The target is the four helix bundle protein from Pseudomonadota.

Target sequence: MERVSRATQHNHRKLLAWQEAMNLVESVYQIAARFPKDELFGLTAQLRRSAVSVPSNIAEGAGRNSSKELVQFLGIASGSLAELDTQLEIASRLGYVEVDAGVFQQASRVGQLLVALRRSLKNRIS

Starting binder, a minibinder of 65 residues: MRIRELNPRQEELMEVYLAYAILYQASGDEKFRREAEKAYKELQRELRPSGIDLTEEEVMEYFER

In silico complex, binder last:
């Protein structure tokens, strides 16, 4: 008999912030793959590392057993997103990413979700 | 689908519900179950004018894609 699907378990995969962060990772990897080859161990690597850190920290917080720790890890995710956003801006100014690329809107969406979730959880801890 | 029609406040409440449900599953702490129930009830109230009545299963399906 098959297991109940992953979607019926309460884990980080249910969080919209995590799902959107995973979509952002995919977009960042696709965009960074088109950067000049001499960026492979520079901006390309930095972008990919920052992007992966966002959903990783969401998942880490959701795997803890306190709302205070969840909020702390969501804060770390927000920091990684700010770093990624800065790196995307750098890439845009260098001409590697188009100004109107959808990845900027994706990053903004993840940021909005993180801010809203962090605010709501913080209000309930205080 | 129906969830794509949620406004930002409805999304926030759903996300809060899921966060506390996850914490309850991880810890067994009844405080988190009560917070999840509170968020779920508020979400249902926010959805009622739209004719949407989400069950726990429907909330889970919201994040299946």
């Amino acid at each position: 008999m098959e297991r109940v699907s992953r979607a019926t378990q309460h884990n980080h995969r249910k969080l919209l912030a995590w799902q959107e962060a995973m979509n952002l990772v995919e977009s960042v990897y696709q965009i960074a793959a088109r950067f000049p080859k001499d960026e492979l161990f520079g901006l390309t690597a930095q972008l990919r590392r920052s992007a992966v850190s966002v959903p990783s920290n969401i998942a880490e917080g959701a795997g803890r057993n306190s709302s205070k720790e969840l909020v702390q890890f969501l804060g770390i995710a927000s920091g990684s997103l700010a770093e990624l956003d800065t790196q995307l801006e750098i890439a845009s100014r260098l001409g590697y990413v188009e100004v109107d690329a959808g990845v900027f809107q994706q990053a903004s969406r993840v940021g909005q979700l993180l801010v809203a979730l962090r605010r709501s959880l913080k209000n309930r801890i205080s | 689908m129906r969830i794509r029609e949620l406004n930002p406040r409805q999304e926030e409440l759903m996300e809060v519900y899921l966060a506390y449900a996850i914490l309850y599953q991880a810890s067994g702490d009844e405080k988190f179950r009560r917070e999840a129930e509170k968020a779920y009830k508020e979400l249902q109230r926010e959805l009622r004018p739209s004719g949407i009545d989400l069950t726990e299963e429907e909330v889970m399906e919201y994040f299946e894609r």

The complexes of target and binder are modelled, and the binding outcomes are predictions made from those models, not measurements.

The model suggests that E12T + E15V + E64Q leaves affinity for the target lower than before, so the starting design remains the reference. Glu12 and Glu15 sit on the binder's first helix, Glu64 in its C-terminal tail. In the reference, Glu12 forms a salt bridge with the target's Arg119, hydrogen-bonds to Ser120 and rests against Ala116. The side chain of Glu15 hydrogen-bonds to the backbone of the target's Leu16 and Ala17 and lies against Leu15, Leu16 and Leu117, while Glu64 hydrogen-bonds to Ser5. The variant's modelled position is too uncertain for its new contacts to be read. Threonine and valine cannot supply the negative charge that faces Arg119 or the polar group that reaches the backbone, which may contribute, but the three replacements are not separated here.

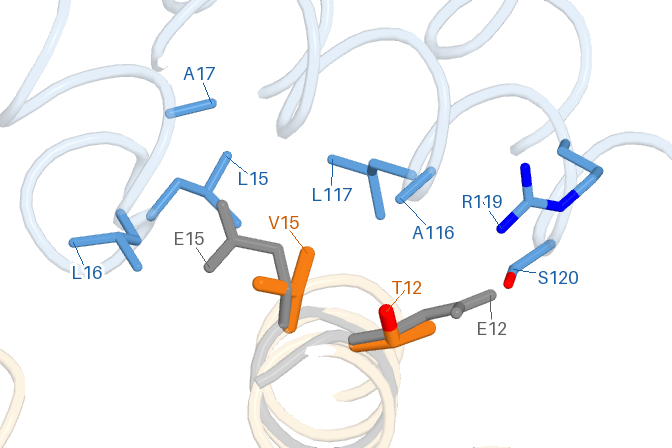
Close-up of E12T and E15V, the variant laid onto the earlier design's pose, with the old side chains in gray, the new ones in orange and the target's Leu15, Leu16, Ala17, Ala116, Leu117, Arg119 and Ser120 in blue. The close-ups each come from a single predicted structure, whose polar contacts are dashed; the text follows the consensus of the predictions, so the two can differ.

According to the prediction, the F32K variant binds the target better than the reference, and it becomes the new reference. Residue 32 is on the binder's second helix. Phe32 lies against the target's Ser66 and Ser67; Lys32 keeps only the contact with Ser66. Elsewhere, the binder's Glu11 now touches the target's Leu16 and its Ala19 touches Leu121, while Phe63 lets go of Lys14. A plausible reading is that a large aromatic ring gains little from small, polar serines, whereas lysine is at ease beside them and in water.

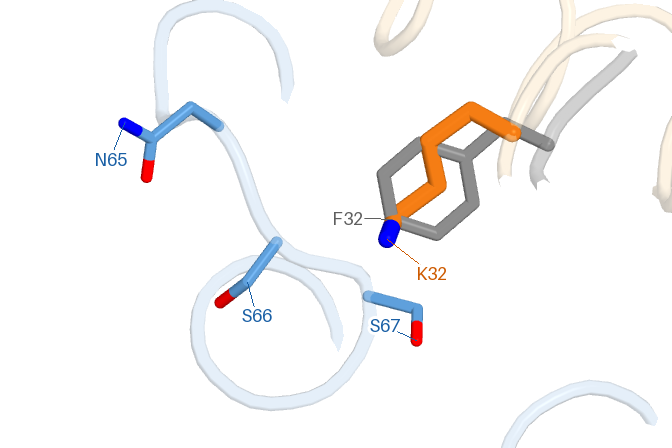
Close-up of F32K beside the target's Asn65, Ser66 and Ser67.

The L23Y + F63R + R65V variant is scored against the reference, and its predicted binding is judged much worse; the reference stands. Leu23, on the first helix, nestles among the target's Asn65, Ser66, Ser67 and Leu70. Phe63, in the tail, covers the target's Leu16 and hydrogen-bonds to Gln19 through its own backbone, and Arg65 only grazes Gln19 and Asn23. No trustworthy placement emerges for the variant, so what Tyr23, Arg63 and Val65 touch is unknown. Tyrosine is bulkier than leucine and arginine brings charge to a greasy contact, so either could hurt, but this variant cannot say which does.

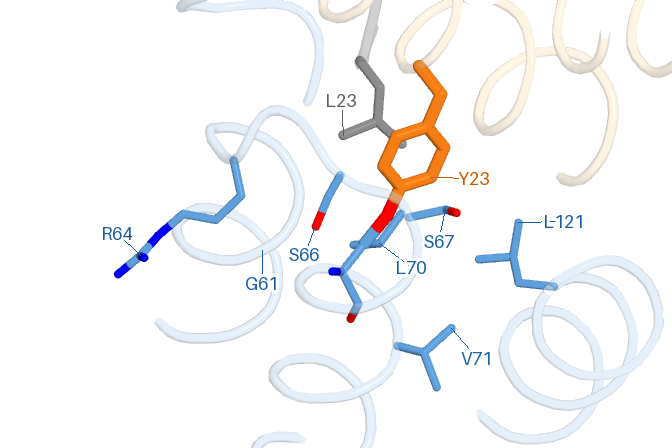
Close-up of L23Y with the target's Gly61, Arg64, Ser66, Ser67, Leu70, Val71 and Leu121.

The likely effect of L23V is that binding gets much weaker, by the model's estimate, and the reference is kept. Here position 23 changes alone. Leu23 touches the target's Asn65, Ser66, Ser67 and Leu70; the contacts of Val23 cannot be given, because the modelled complex is not reliable enough. Valine is still hydrophobic but shorter than leucine, so the inference is that it fills this site less well. Greasiness alone does not seem to be enough.

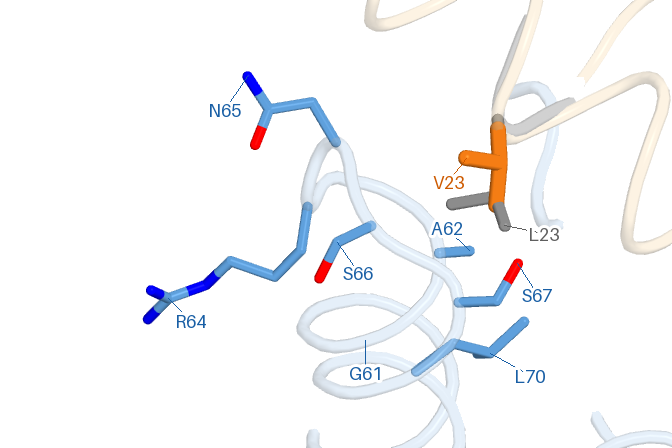
Close-up of L23V with the target's Gly61, Ala62, Arg64, Asn65, Ser66, Ser67 and Leu70.

The model suggests that E12K leaves affinity for the target far lower than before, and the reference does not change. Glu12 on the first helix rests on the target's Ala116 and Ser120 and pairs with Arg119 in a salt bridge. The model does not settle on a pose for the Lys12 variant. The chemistry is nonetheless plain: the replacement swaps a negative charge for a positive one next to an arginine, so attraction probably turns into repulsion.

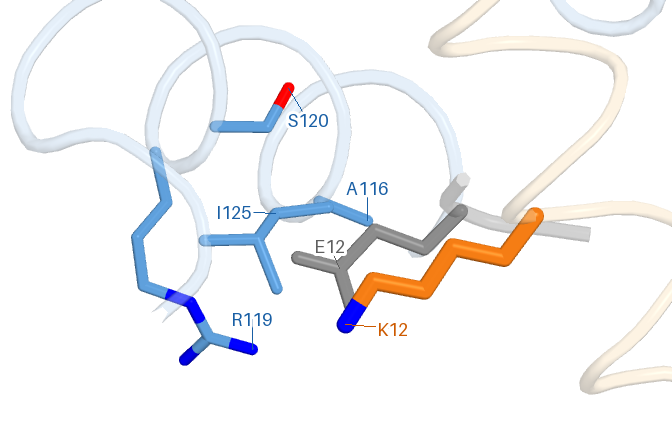
Close-up of E12K with the target's Ala116, Arg119, Ser120 and Ile125.

According to the prediction, the E12F + Q25R + M60F variant binds the target much worse than the reference, which is retained. Glu12 makes the contacts just described. Gln25, further along the first helix, hydrogen-bonds to the target's Asn11, and Met60, on the third helix, lies against Lys14. Where the three new side chains end up is not dependably modelled. Phenylalanine at position 12 gives up the charge that answers Arg119, which may be part of the cause, though the other two replacements could share in it.

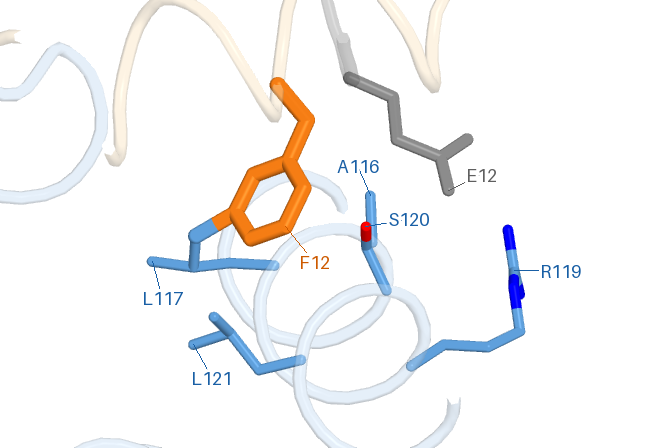
Close-up of E12F with the target's Ala116, Leu117, Arg119, Ser120 and Leu121.

The L23N variant is scored against the reference. Its predicted binding is judged much worse, and the reference carries on unchanged. Leu23 has the same neighbors as before, the target's Asn65, Ser66, Ser67 and Leu70, and the pose of the Asn23 variant is too doubtful to list replacements for them. Asparagine is close to leucine in size but polar, so it probably loses the hydrophobic contact with Leu70. Together with L23V, this suggests that the position needs both leucine's greasiness and its reach.

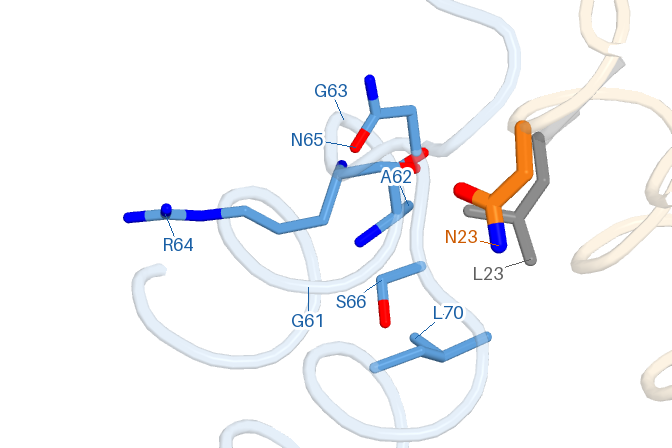
Close-up of L23N with the target's Gly61, Ala62, Gly63, Arg64, Asn65, Ser66 and Leu70.

The likely effect of I22A + L23I + E42D is that binding gets weaker, according to the model, and the reference holds. This time the new contacts can be read. Ile22, on the first helix, touches the target's Asn11, Leu15 and Ala62; Ala22 keeps only Asn11. Ile23 keeps all four of Leu23's neighbors, and Asp42, on the second helix, keeps Glu42's salt bridge with Arg124. Around them, Glu15 gains Leu117 and Gln25 gains Thr8, while Glu12 loses Ala116 and Ala19 loses Leu121. The binder's Arg9 also moves away from the target's Arg124, which relieves a clash of like charges. The small alanine leaving Leu15 and Ala62 uncovered is the most visible loss, though not a proven cause.

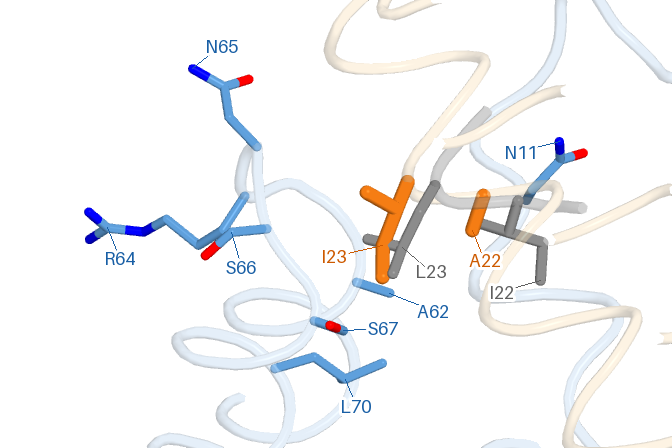
Close-up of I22A and L23I with the target's Asn11, Ala62, Arg64, Asn65, Ser66, Ser67 and Leu70.

The model suggests that E12A + F63L + E64A leaves affinity for the target lower than before, so the reference stays in place. Glu12 has its salt bridge with the target's Arg119 and its contacts with Ala116 and Ser120. Phe63 covers Leu16 and holds Gln19 through a backbone hydrogen bond, and Glu64 now lies along Lys14 in a salt bridge. The variant's contacts remain unresolved. Two of the three replacements remove a negative charge that faces a positive residue of the target, a likely but unisolated cost.

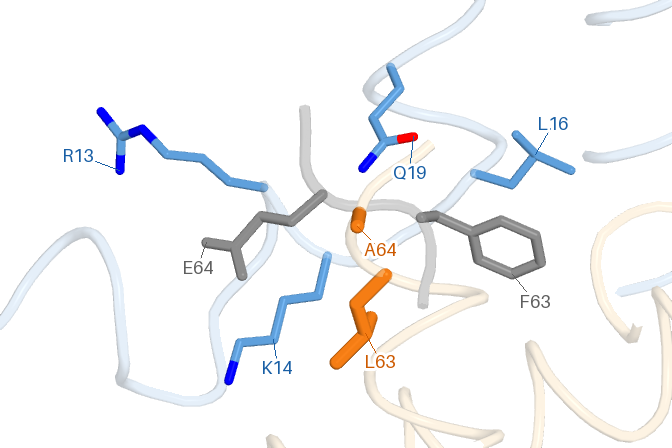
Close-up of F63L and E64A with the target's Arg13, Lys14, Leu16 and Gln19.

According to the prediction, the E42T + M60V + E64I variant binds the target much worse than the reference, which is not replaced. Glu42 forms a salt bridge with the target's Arg124, Met60 lies against Lys14, and Glu64 both touches Lys14 and pairs with its charge. None of the new contacts can be stated with confidence. Neither threonine nor isoleucine can form a salt bridge, so lost charge pairing is a reasonable suspect, with the share of each replacement unknown.

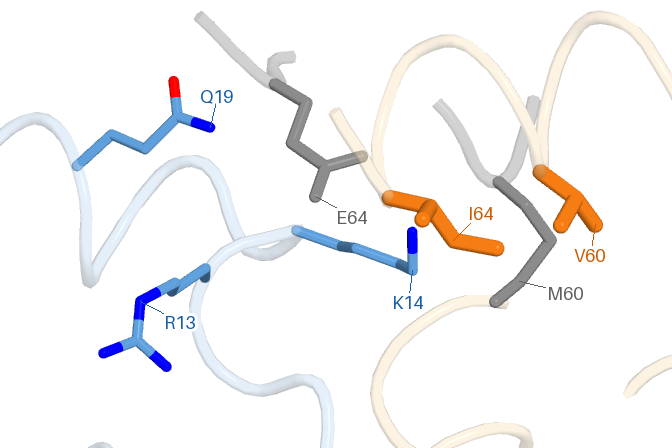
Close-up of M60V and E64I, the variant laid onto the earlier design's pose, with the target's Arg13, Lys14 and Gln19.

The I22F + E64D variant is scored against the reference, and its predicted binding is judged much worse; the reference remains. Ile22 sits against the target's Asn11, Leu15 and Ala62, and Glu64 against Lys14, with a salt bridge. The model gives no dependable view of Phe22 or Asp64. Aspartate keeps the charge on a shorter side chain, while phenylalanine is larger than isoleucine and may not fit, but the pair is tested only together.

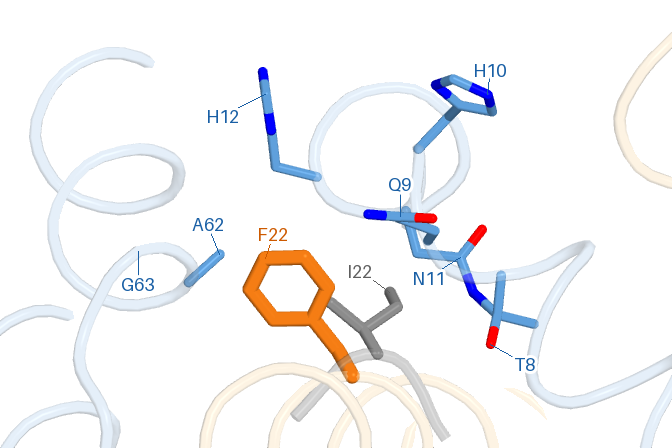
Close-up of I22F with the target's Thr8, Gln9, His10, Asn11, His12, Ala62 and Gly63.

The likely effect of L13V is that binding gets stronger, again as a prediction, and Val13 is carried forward in the new reference. Residue 13 is on the first helix, where Leu13 just brushes the target's Arg124 and Val13 has no lasting contact at all. The changes lie around it. Glu15 gains Leu117, Glu35 gains a salt bridge with Arg124, Glu64 gains Arg13, and Arg9 no longer crowds Arg124 with a like charge. Against that, Glu12 loses Ser120 and Phe63 loses its backbone hydrogen bond to Gln19. With gains and losses mixed, the contacts do not clearly explain the improvement.

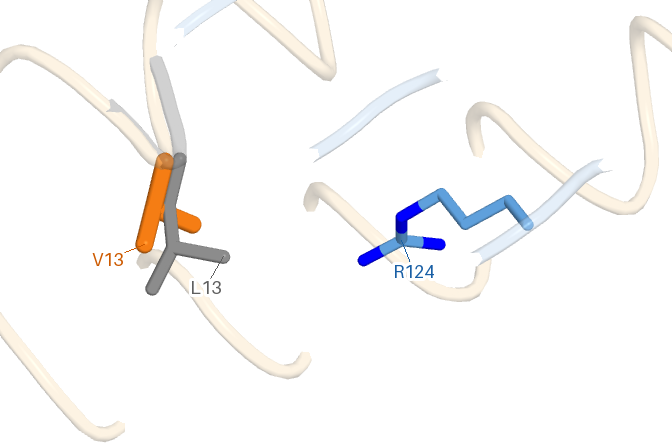
Close-up of L13V near the target's Arg124.

The model suggests that P8E leaves affinity for the target about where it was, and the reference keeps Pro8. This residue lies near the start of the first helix. Neither Pro8 nor Glu8 has a lasting contact with the target, which fits the lack of any clear effect.

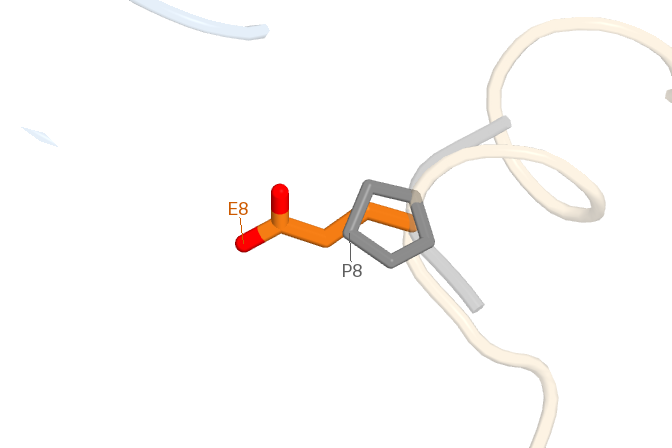
Close-up of P8E, where no target residue is close enough to be drawn.

According to the prediction, the E15Q + Y20F variant binds the target better than the reference, and both replacements are carried forward. Both positions are on the first helix. The side chain of Gln15 keeps the hydrogen bonds of Glu15 to the backbone of the target's Leu16 and Ala17, and still touches Leu16 and Leu117, though not Leu15. Phe20 touches Leu121 and Arg124 just as Tyr20 does. Glu12 regains Ser120, but Glu35 loses its salt bridge with Arg124 and Arg9 is again close to that arginine. One inference is that glutamine keeps the useful hydrogen bonds without placing a charge among leucines; how much Phe20 adds is not known.

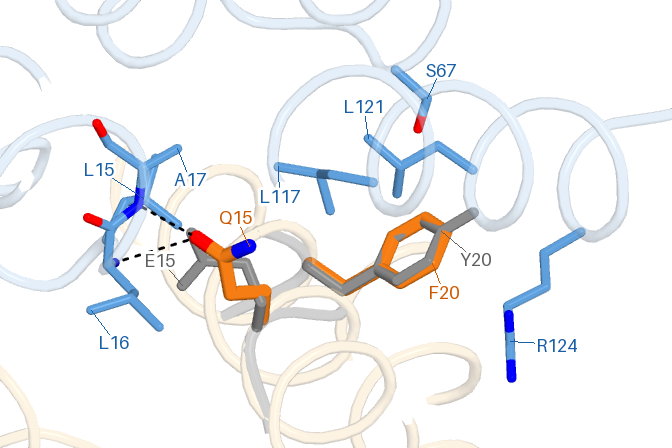
Close-up of E15Q and Y20F with the target's Leu15, Leu16, Ala17, Ser67, Leu117, Leu121 and Arg124.

The L18M + Y40Q variant is scored against the reference. Its predicted binding is judged much worse, and neither replacement is kept. Leu18, on the first helix, lies against the target's Lys14, and so does Met18. Residue 40, on the second helix, has no lasting contact in either form. Gln15 gains a hydrogen bond from its side chain to the backbone of Leu113, and Glu64 loses Arg13. These small shifts do not account for so large a drop.

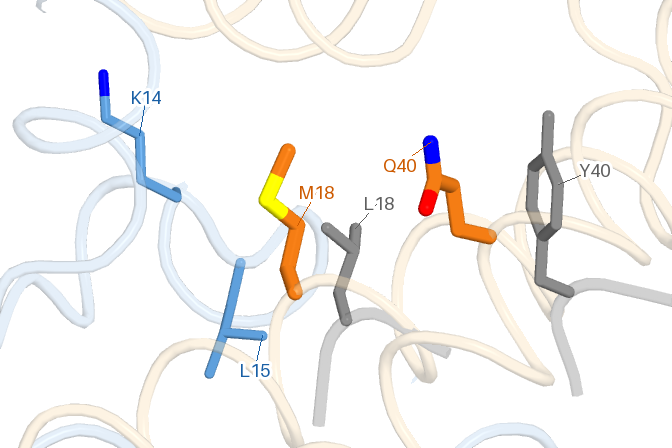
Close-up of L18M and Y40Q with the target's Lys14 and Leu15.

The likely effect of E11K is that binding gets much weaker, as the model sees it, and the reference keeps Glu11. On the first helix, Glu11 forms a salt bridge with the target's Arg109 and lies against Leu16. The contacts of Lys11 cannot be read from an uncertain pose. As with E12K, the single replacement puts a positive charge where a negative one meets an arginine, and repulsion is the likely reason.

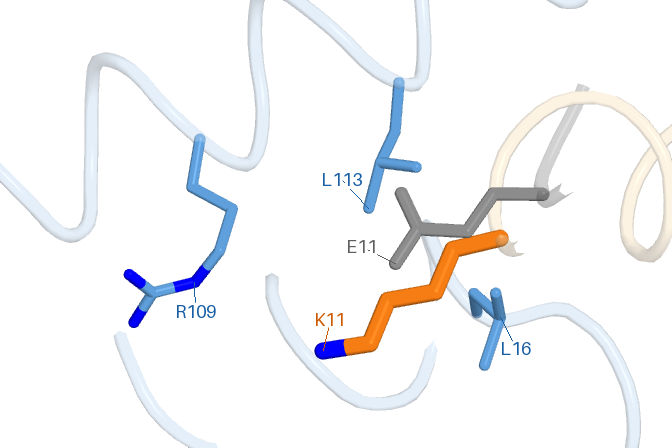
Close-up of E11K with the target's Leu16, Arg109 and Leu113.

The model suggests that I3R + A26N + S50T leaves affinity for the target higher than before, and all three replacements enter the new reference. Residue 3, in the loop before the first helix, and residue 50, on the second helix, have no lasting contact with the target before or after. Residue 26, on the first helix, does change: Ala26 barely reaches Arg64 and Asn65, while the side chain of Asn26 hydrogen-bonds to the backbone of Ala62 and Arg64. These new hydrogen bonds are the only visible gain at the interface, so they are a natural candidate for the improvement, but the other two replacements may also matter.

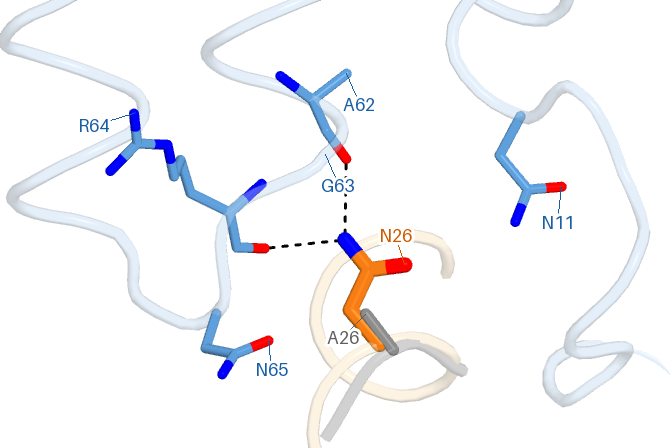
Close-up of A26N with the target's Asn11, Ala62, Gly63, Arg64 and Asn65.

According to the prediction, the L18M variant binds the target worse than the reference, which keeps Leu18. Met18, now tested alone, still lies against the target's Lys14. Gln15 gains a side-chain hydrogen bond to the backbone of Leu113, Ala21 gains His10 and Phe63 gains Gln19, while Met60 and Glu64 both lose their contact with Lys14. Methionine is more flexible than leucine and may hold this spot less firmly, although the contacts alone do not settle the matter.

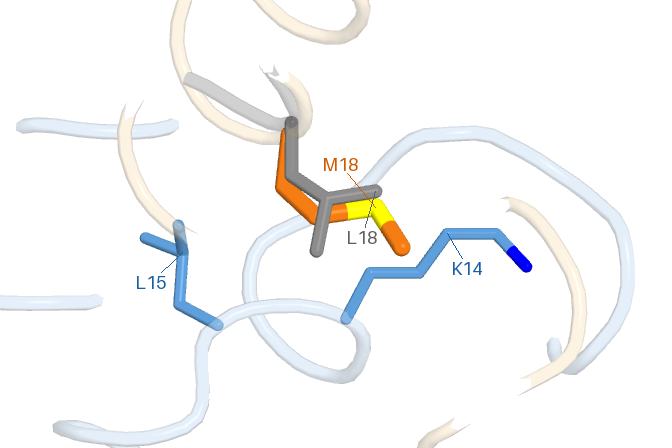
Close-up of L18M with the target's Lys14 and Leu15.

The L43A variant is scored against the reference, and its predicted binding is judged much worse; Leu43 stays. This residue, on the second helix, has no lasting contact with the target in either form. Yet the interface suffers: Gln15 loses its hydrogen bond to the backbone of Ala17 and its contact with Leu117, and Glu64 loses Lys14. Leucine is much larger than alanine, so the likely explanation is that Leu43 helps the binder's helices hold together and the replacement disturbs them.

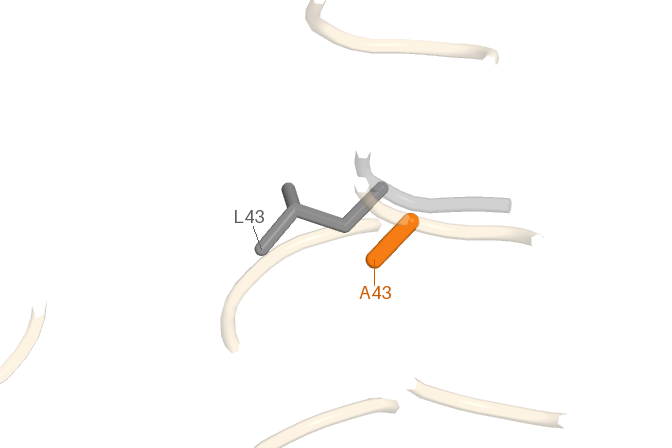
Close-up of L43A, the old binder laid onto the new pose, where no target residue is close enough to be drawn.

The best design is therefore the reference that carries F32K, L13V, E15Q, Y20F, I3R, A26N and S50T, and it is predicted to bind far better than the starting binder.

Final binder sequence: MRRRELNPRQEEVMQVYLAFAILYQNSGDEKKRREAEKAYKELQRELRPTGIDLTEEEVMEYFER

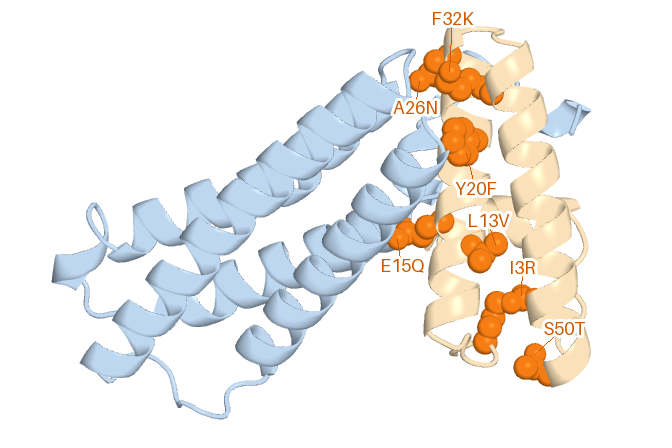
The whole final complex, with the target in pale blue, the binder in pale orange and the side chains that differ from the start as orange spheres.

What the predictions favor for this target is a first helix that carries most of the interface, with each position asking for something specific. Position 23 wants leucine, set among Asn65, Ser66, Ser67 and Leu70 of the target: valine and asparagine each fail there alone, and tyrosine and isoleucine appear only in combinations that lose. Position 18 also favors leucine, against Lys14, over methionine. Position 22 seems to suit isoleucine, since alanine and phenylalanine both come in losing combinations.

Positions 11 and 12 want glutamate, close to the target's Arg109 and Arg119. Lysine at either is predicted to be very costly, so positive charge is the thing to avoid there. Position 15 appears to prefer a neutral side chain that can hydrogen-bond to the backbone of Leu16 and Ala17, as glutamine does, and position 20 accepts phenylalanine against Leu121 and Arg124; those two were tested together. Asparagine at position 26 looks useful for reaching the backbone of Ala62 and Arg64, with the same caution.

On the second helix, lysine suits position 32 beside Ser66 better than phenylalanine does, and glutamate at 42 can pair with Arg124. Met60, Phe63 and Glu64 line the area around Lys14 and Leu16; replacing them always coincides with a loss, but never in isolation. Finally, residues that do not touch the target still deserve care: position 8 tolerates change, valine at 13 helps for reasons the contacts leave open, and shrinking Leu43 is predicted to do great harm.